Biochemist: What are the two sequences?

The target, a Knr4/Smi1-like domain-containing protein from Bacteroidota, or possibly one domain of it: MLDFIERYFHSTDEGGMGSNVPASNEQISKLEDQLNLIFPNDYKEFLKFSNGFEGLINGFVVSFCPVEQIFQNTQINCGKFFPWAIYIGTNVNVEMFVIDKRQKPYQFGLLPFIAEANDFIPLGNTFERFIERLYNNTAFKRR

The starting design, a 79-residue minibinder: RSRLRAAEARAKHEAMQLVVPVYREGEPSDEELAEVAEAVSRFASVPGLAESLVELLRSADPGDPELRDELRRLAEDIQ

Co-folded model of the target and the binder:
């Protein structure tokens, strides 16, 4: 089990969590081929554990795409403007969560929807580190 | 506090999704501008805000840095 999910993710009954079928290894591998990358291992474990998520991190709304929506949302939200970015979710506000594949190891981070490439804020090369830094980042620091 | 703002965050996000293609491509249609105005009016009750935003979007070049900065400032202030 991914212990950091229980630590940082707080579900709500109304968080839009219909029953998502856990992602299969086949779905993930197909997506990796389409996007020409290998996802970090703990992110793949997350997709197989919870295929997407809508709820709270540190009291702020977040939404992570199920595996079936990542390719289309990447095309819509990143496309030609950010060909290096893979869309994996949003803070349901003004920032998207992306994986930056320009360098290895890949970085998870924040990219405003209205942005230039220089606005990307790297927050870690594992999903756990990214979530920890979202929890602790200044955008969520009102405690 | 944060849970009470879930509906506001969703409404703001939906408006942002209508603004992004206009900002990126420019030359918005009247229909696109009307959709933006309606979406903004749902989450921001500030008189004149939707009109001001539509005027900014109508007059700017695609990807204009000044428009980018203004849109980001407005999004933060409405929170």

And where do they meet?

Structural biologist: The binder's helices 1 and 4 cover hydrophobic target loop residues, Val92, Val94, Phe113 and Ile114, with target Glu54, Glu116 and Asp119 supplying salt bridges. These structures and all effects on binding are model predictions, untested by experiment.

Biochemist: Take the candidate Gly63→Asp. The glycine sits in a binder loop, with no steady target contact.

Structural biologist: It ranks lower than the start, which remains the working design. No reliable pose emerges. Contacts don't explain this; perhaps the loop needs glycine's flexibility.

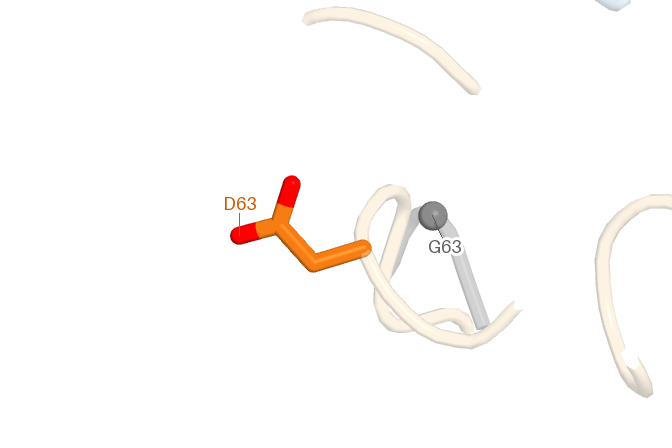
Gly63→Asp, with no target residue near enough to draw; close-ups show old side chains in gray, new ones in orange and target residues in blue. These views use one predicted model apiece and draw its polar contacts as dashes; only those that persist from model to model count as bonds in the text.

Biochemist: What about Met16→Phe in helix 1? The methionine rests on target Val94, Phe113 and Ile114.

Structural biologist: That is predicted to strengthen binding, and becomes the working design. Phenylalanine keeps those partners, its rigid ring probably filling the hydrophobic patch better. Elsewhere, binder Gln17 reaches target Phe113, and binder Gln79 meets target Asn93 as binder Lys12 leaves it.

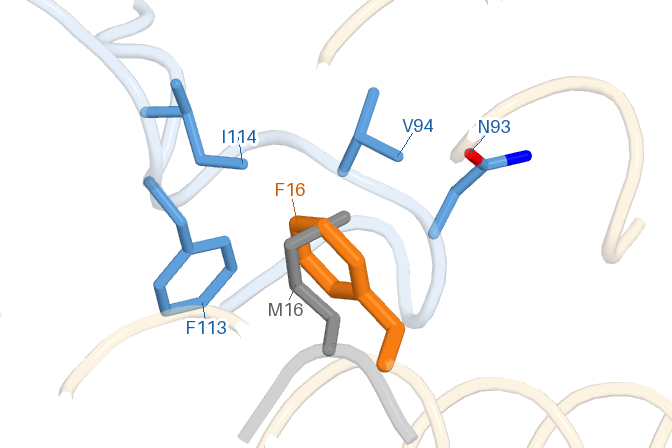
Met16→Phe with target Asn93, Val94, Phe113 and Ile114.

Biochemist: And Ala9→Leu, where helix 1 touches target Val61?

Structural biologist: Predicted affinity is lower, so alanine stays. Leucine adds target Val92 and Asn93, so the contacts offer no obvious explanation; the spot may simply be cramped.

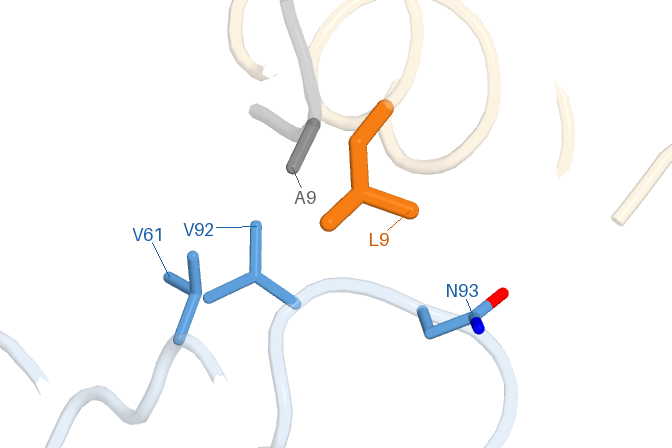
Ala9→Leu with target Val61, Val92 and Asn93.

Biochemist: Gln17 in helix 1 lies against target Phe113. How does Gln17→His fare?

Structural biologist: It comes out far behind in the prediction. Histidine still touches Phe113, but the pose shifts and binder Arg10 loses target Glu54 and Val92. The stiffer ring may fit only by displacing the helix.

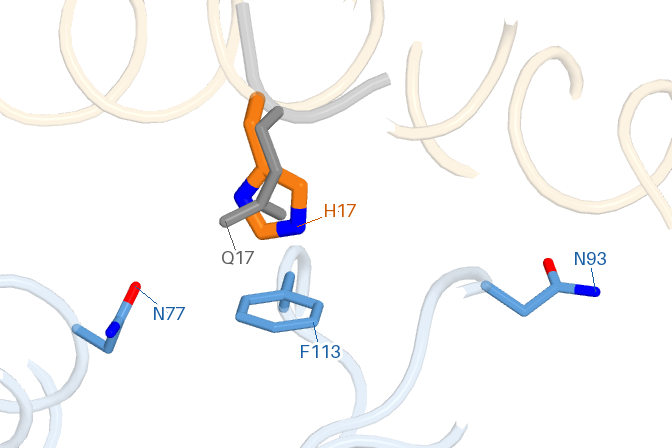
Gln17→His with target Asn77, Asn93 and Phe113.

Biochemist: In helix 4, Arg72 contacts target Pro112 and Ile114, hydrogen-bonds to the Ile114 backbone and pairs with Asp119. What does Arg72→Trp do?

Structural biologist: It is predicted to weaken binding. Tryptophan retains only Pro112, and binder Arg68 loses packing against target Ala115 and Glu116. This acidic edge probably needs arginine's charge and reach.

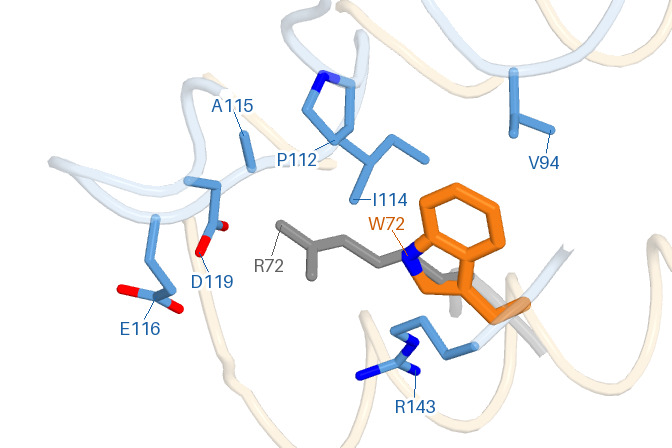
Arg72→Trp with target Pro112, Ile114, Ala115, Glu116 and Asp119.

Biochemist: Consider His13→Ile in helix 1. The histidine sits against target Val92 and Phe113 and hydrogen-bonds to the Asn93 backbone.

Structural biologist: The mutation is predicted to be severely damaging. The model cannot place this binder with confidence, so any reason is tentative, but isoleucine's side chain cannot make that hydrogen bond.

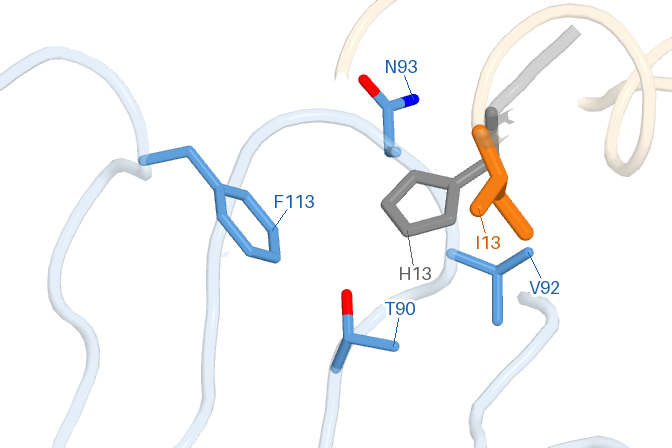
His13→Ile, overlaid on the earlier pose, with target Thr90, Val92, Asn93 and Phe113.

Biochemist: Suppose Glu25→Asp and Leu71→Ile come together. Glu25, in helix 1, forms a salt bridge with target Lys80 and touches Phe81; Leu71, in helix 4, touches target Ile114.

Structural biologist: The pair ranks lower, and neither is kept. The shorter aspartate loses both partners. Isoleucine still meets Ile114, though binder Arg72 stops packing there. Either mutation could be responsible.

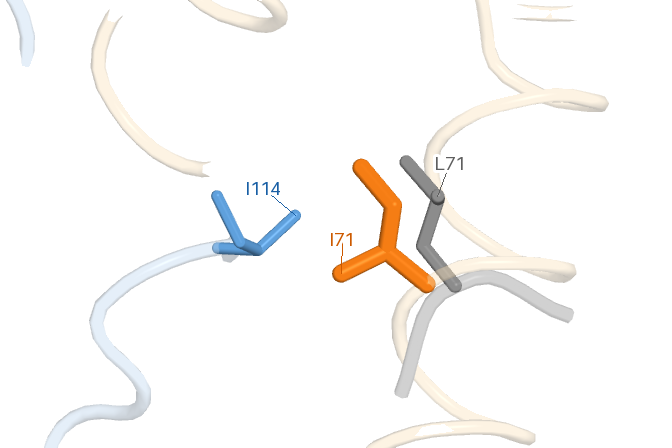
Leu71→Ile with target Ile114.

Biochemist: What happens with Phe16→Ala, given the ring's contacts with target Val94, Phe113 and Ile114?

Structural biologist: Predicted affinity is much lower. Alanine only grazes target Asn93, and new contacts elsewhere don't compensate. With phenylalanine above methionine and alanine far below phenylalanine, this patch seems to reward hydrophobic bulk.

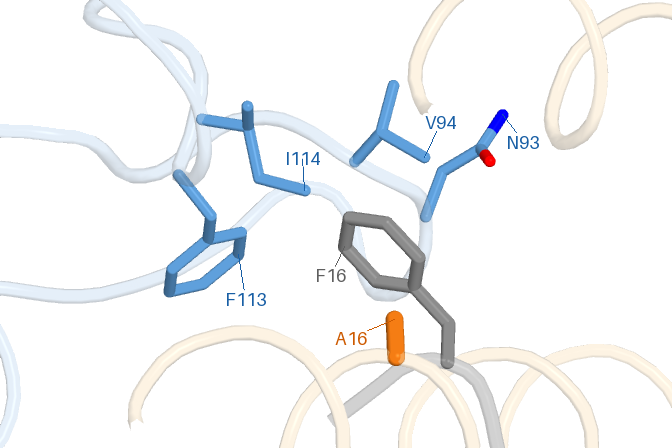
Phe16→Ala with target Asn93, Val94, Phe113 and Ile114.

Biochemist: And Tyr23→Met, where helix 1 leans on target Ile114?

Structural biologist: That candidate comes out behind in the prediction. Methionine reaches Ile114, but binder Leu71 and Arg72 no longer pack against it. The ring may help organize those neighbours.

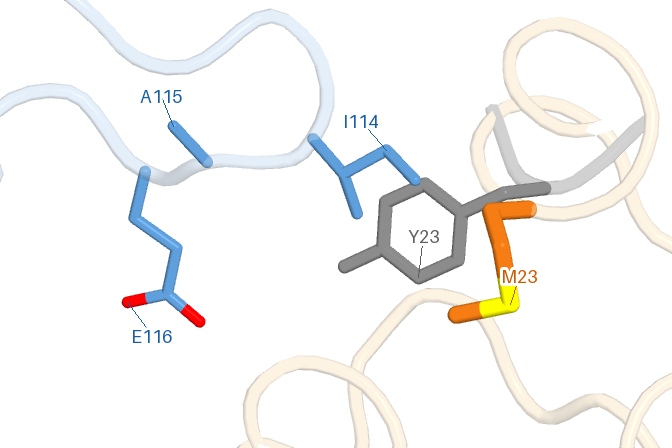
Tyr23→Met with target Ile114, Ala115 and Glu116.

Biochemist: How about Arg10→Ile with Tyr23→Asp? In helix 1, Arg10 pairs with target Glu54 and touches Val92, while Tyr23 meets target Ile114.

Structural biologist: Together they rank far lower, with no dependable pose. Removing a salt bridge and putting a charge beside a hydrophobic residue could both hurt, but their effects can't be separated.

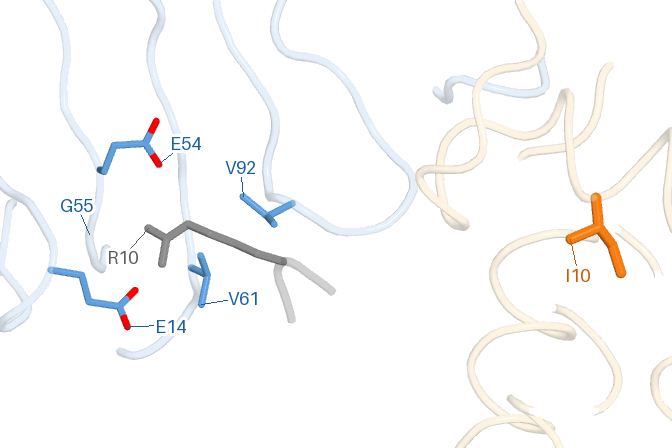
Arg10→Ile, overlaid on the earlier pose, with target Glu14, Glu54, Val61 and Val92.

Biochemist: What of Glu25→Ala alone, at the position contacting target Lys80 and Phe81?

Structural biologist: It is predicted to be damaging. Like aspartate, alanine makes no lasting contact, suggesting that glutamate's length helps deliver its charge to Lys80.

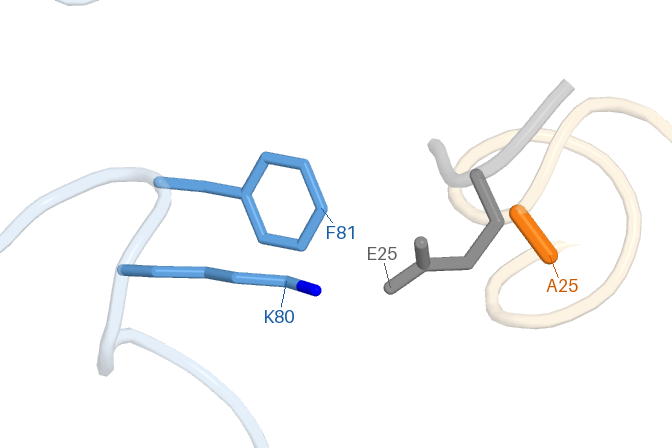
Glu25→Ala with target Lys80 and Phe81.

Biochemist: Arg24 in helix 1 hydrogen-bonds to the backbone of target Asn77 and Phe113, and lies against Phe81. What about Arg24→His?

Structural biologist: It ranks far lower, leaving Met16→Phe as the only mutation carried so far. Histidine touches target Phe81 and Phe82 without those hydrogen bonds, and binder Phe16 loses target Val94. The ring may sit awkwardly, disturbing packing further along the helix.

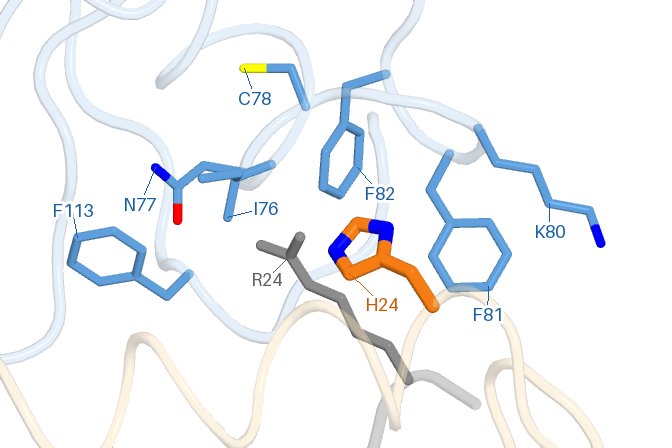
Arg24→His with target Asn77, Phe81, Phe82 and Phe113.

Biochemist: And Arg24→Ile with Gln79→Met? Arg24 has those same contacts, and Gln79, at the binder's C-terminus, touches target Asn93.

Structural biologist: The combination is predicted to be advantageous and becomes the working design. Ile24 nestles against target Lys80 and Phe81, with a backbone hydrogen bond to Lys80. Met79 keeps Asn93 and adds target Val94, while binder Tyr23 gains target Phe81. Arginine's hydrogen bonds are thus dispensable in this pairing. Added hydrophobic packing may explain the gain, but neither mutation can be credited alone.

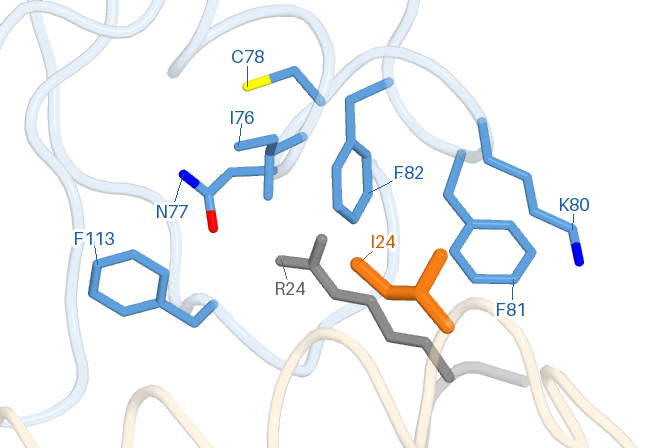
Arg24→Ile with target Asn77, Lys80, Phe81 and Phe113.

Biochemist: From there, take Ile24→Val and Met79→Ser, replacing the residues on target Lys80 and Phe81, and on Asn93 and Val94, respectively.

Structural biologist: Predicted affinity is lower, so Ile24 and Met79 remain. Valine keeps isoleucine's contacts; serine hydrogen-bonds to Asn93 but loses Val94. Smaller side chains probably bury less hydrophobic surface, at either position or both.

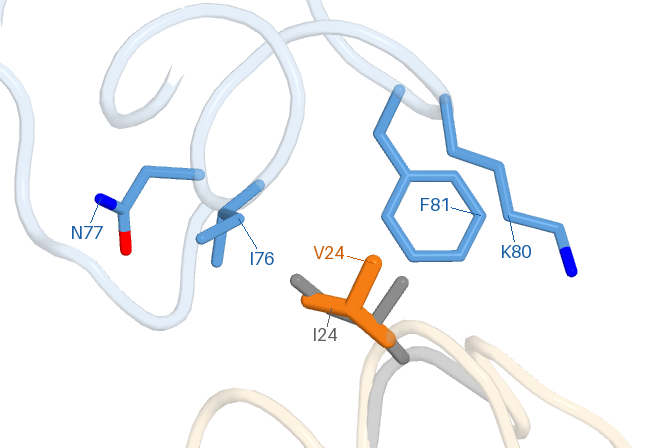
Ile24→Val with target Ile76, Asn77, Lys80 and Phe81.

Biochemist: Tyr23 now spans target Phe81 and Ile114. How does Tyr23→Met do in this setting?

Structural biologist: Here it is predicted to weaken binding greatly. Methionine loses Phe81 and hardly reaches Ile114. The penalty exceeds the earlier one, plausibly because the ring now has more packing to lose.

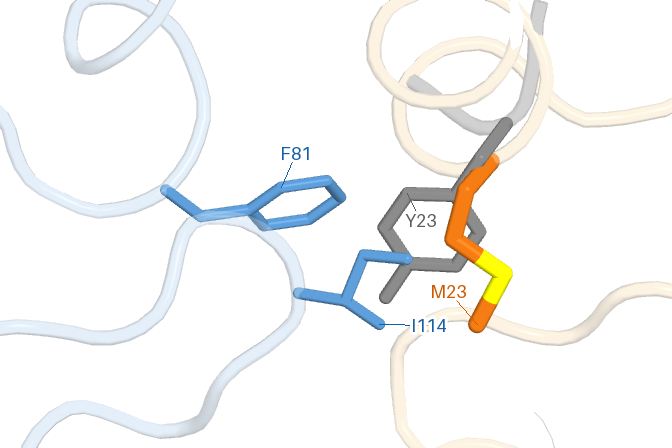
Tyr23→Met with target Phe81 and Ile114.

Biochemist: And Pro21→His? That proline, in helix 1, has no consistent target contact.

Structural biologist: It comes out far ahead in the prediction and is kept. Histidine packs against target Ile76 and hydrogen-bonds to Asn77, its ring suiting a mixed hydrophobic and polar spot. Removing proline may also relieve helix strain. Binder Val20 gains target Ile114 as Phe16 and Arg68 leave it, and binder Glu76 reaches target Val94.

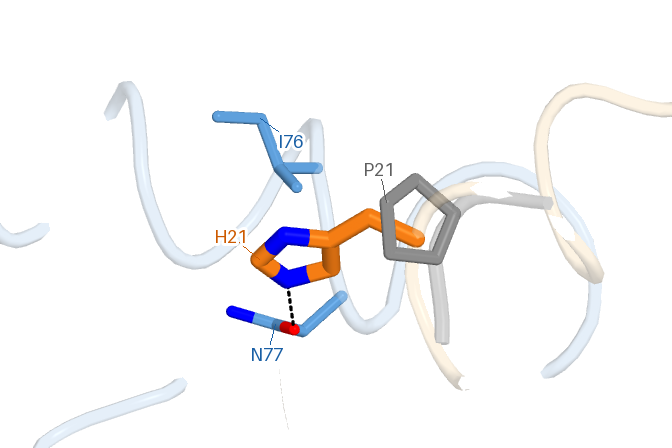
Pro21→His with target Ile76 and Asn77.

Biochemist: Which design is best overall?

Structural biologist: That one, carrying Met16→Phe, Pro21→His, Arg24→Ile and Gln79→Met. It ranks far higher than the start, with a confidently predicted interface.

Its sequence: RSRLRAAEARAKHEAFQLVVHVYIEGEPSDEELAEVAEAVSRFASVPGLAESLVELLRSADPGDPELRDELRRLAEDIM

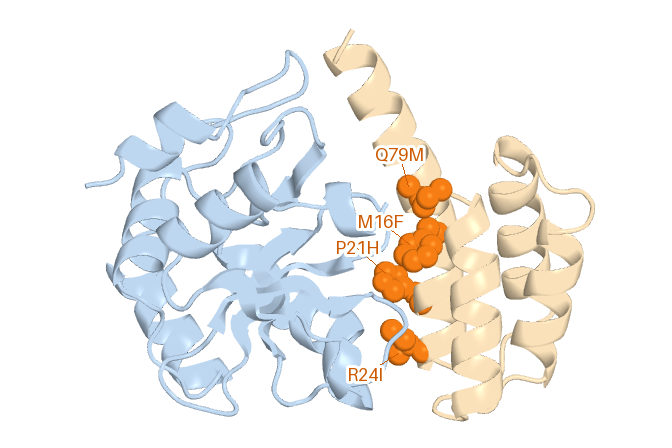
The final complex, with the target pale blue, the binder pale orange and side chains that differ from the start as orange spheres.

Biochemist: So what does this target want from a binder?

Structural biologist: The predictions favor a hydrophobic centre: Phe16 on target Val94 and Phe113, Tyr23 on target Phe81, and Val20 and Leu71 on target Ile114. Hydrophobic Ile24 and Met79 are favored as a pair.

Around that centre, they favor polar side chains that reach their partners: His13 to the target's Asn93 backbone, His21 to target Asn77, and Arg72 to target Asp119. Arg10 pairs with target Glu14 and Glu54, though no mutation isolates its contribution. Glutamate is preferred at binder position 25, even though it has no steady contact in the final pose.

They argue against giving up the rings at binder positions 13, 16 and 23, and against leucine at 9, histidine at 17 or 24, aspartate at 63 and tryptophan at 72.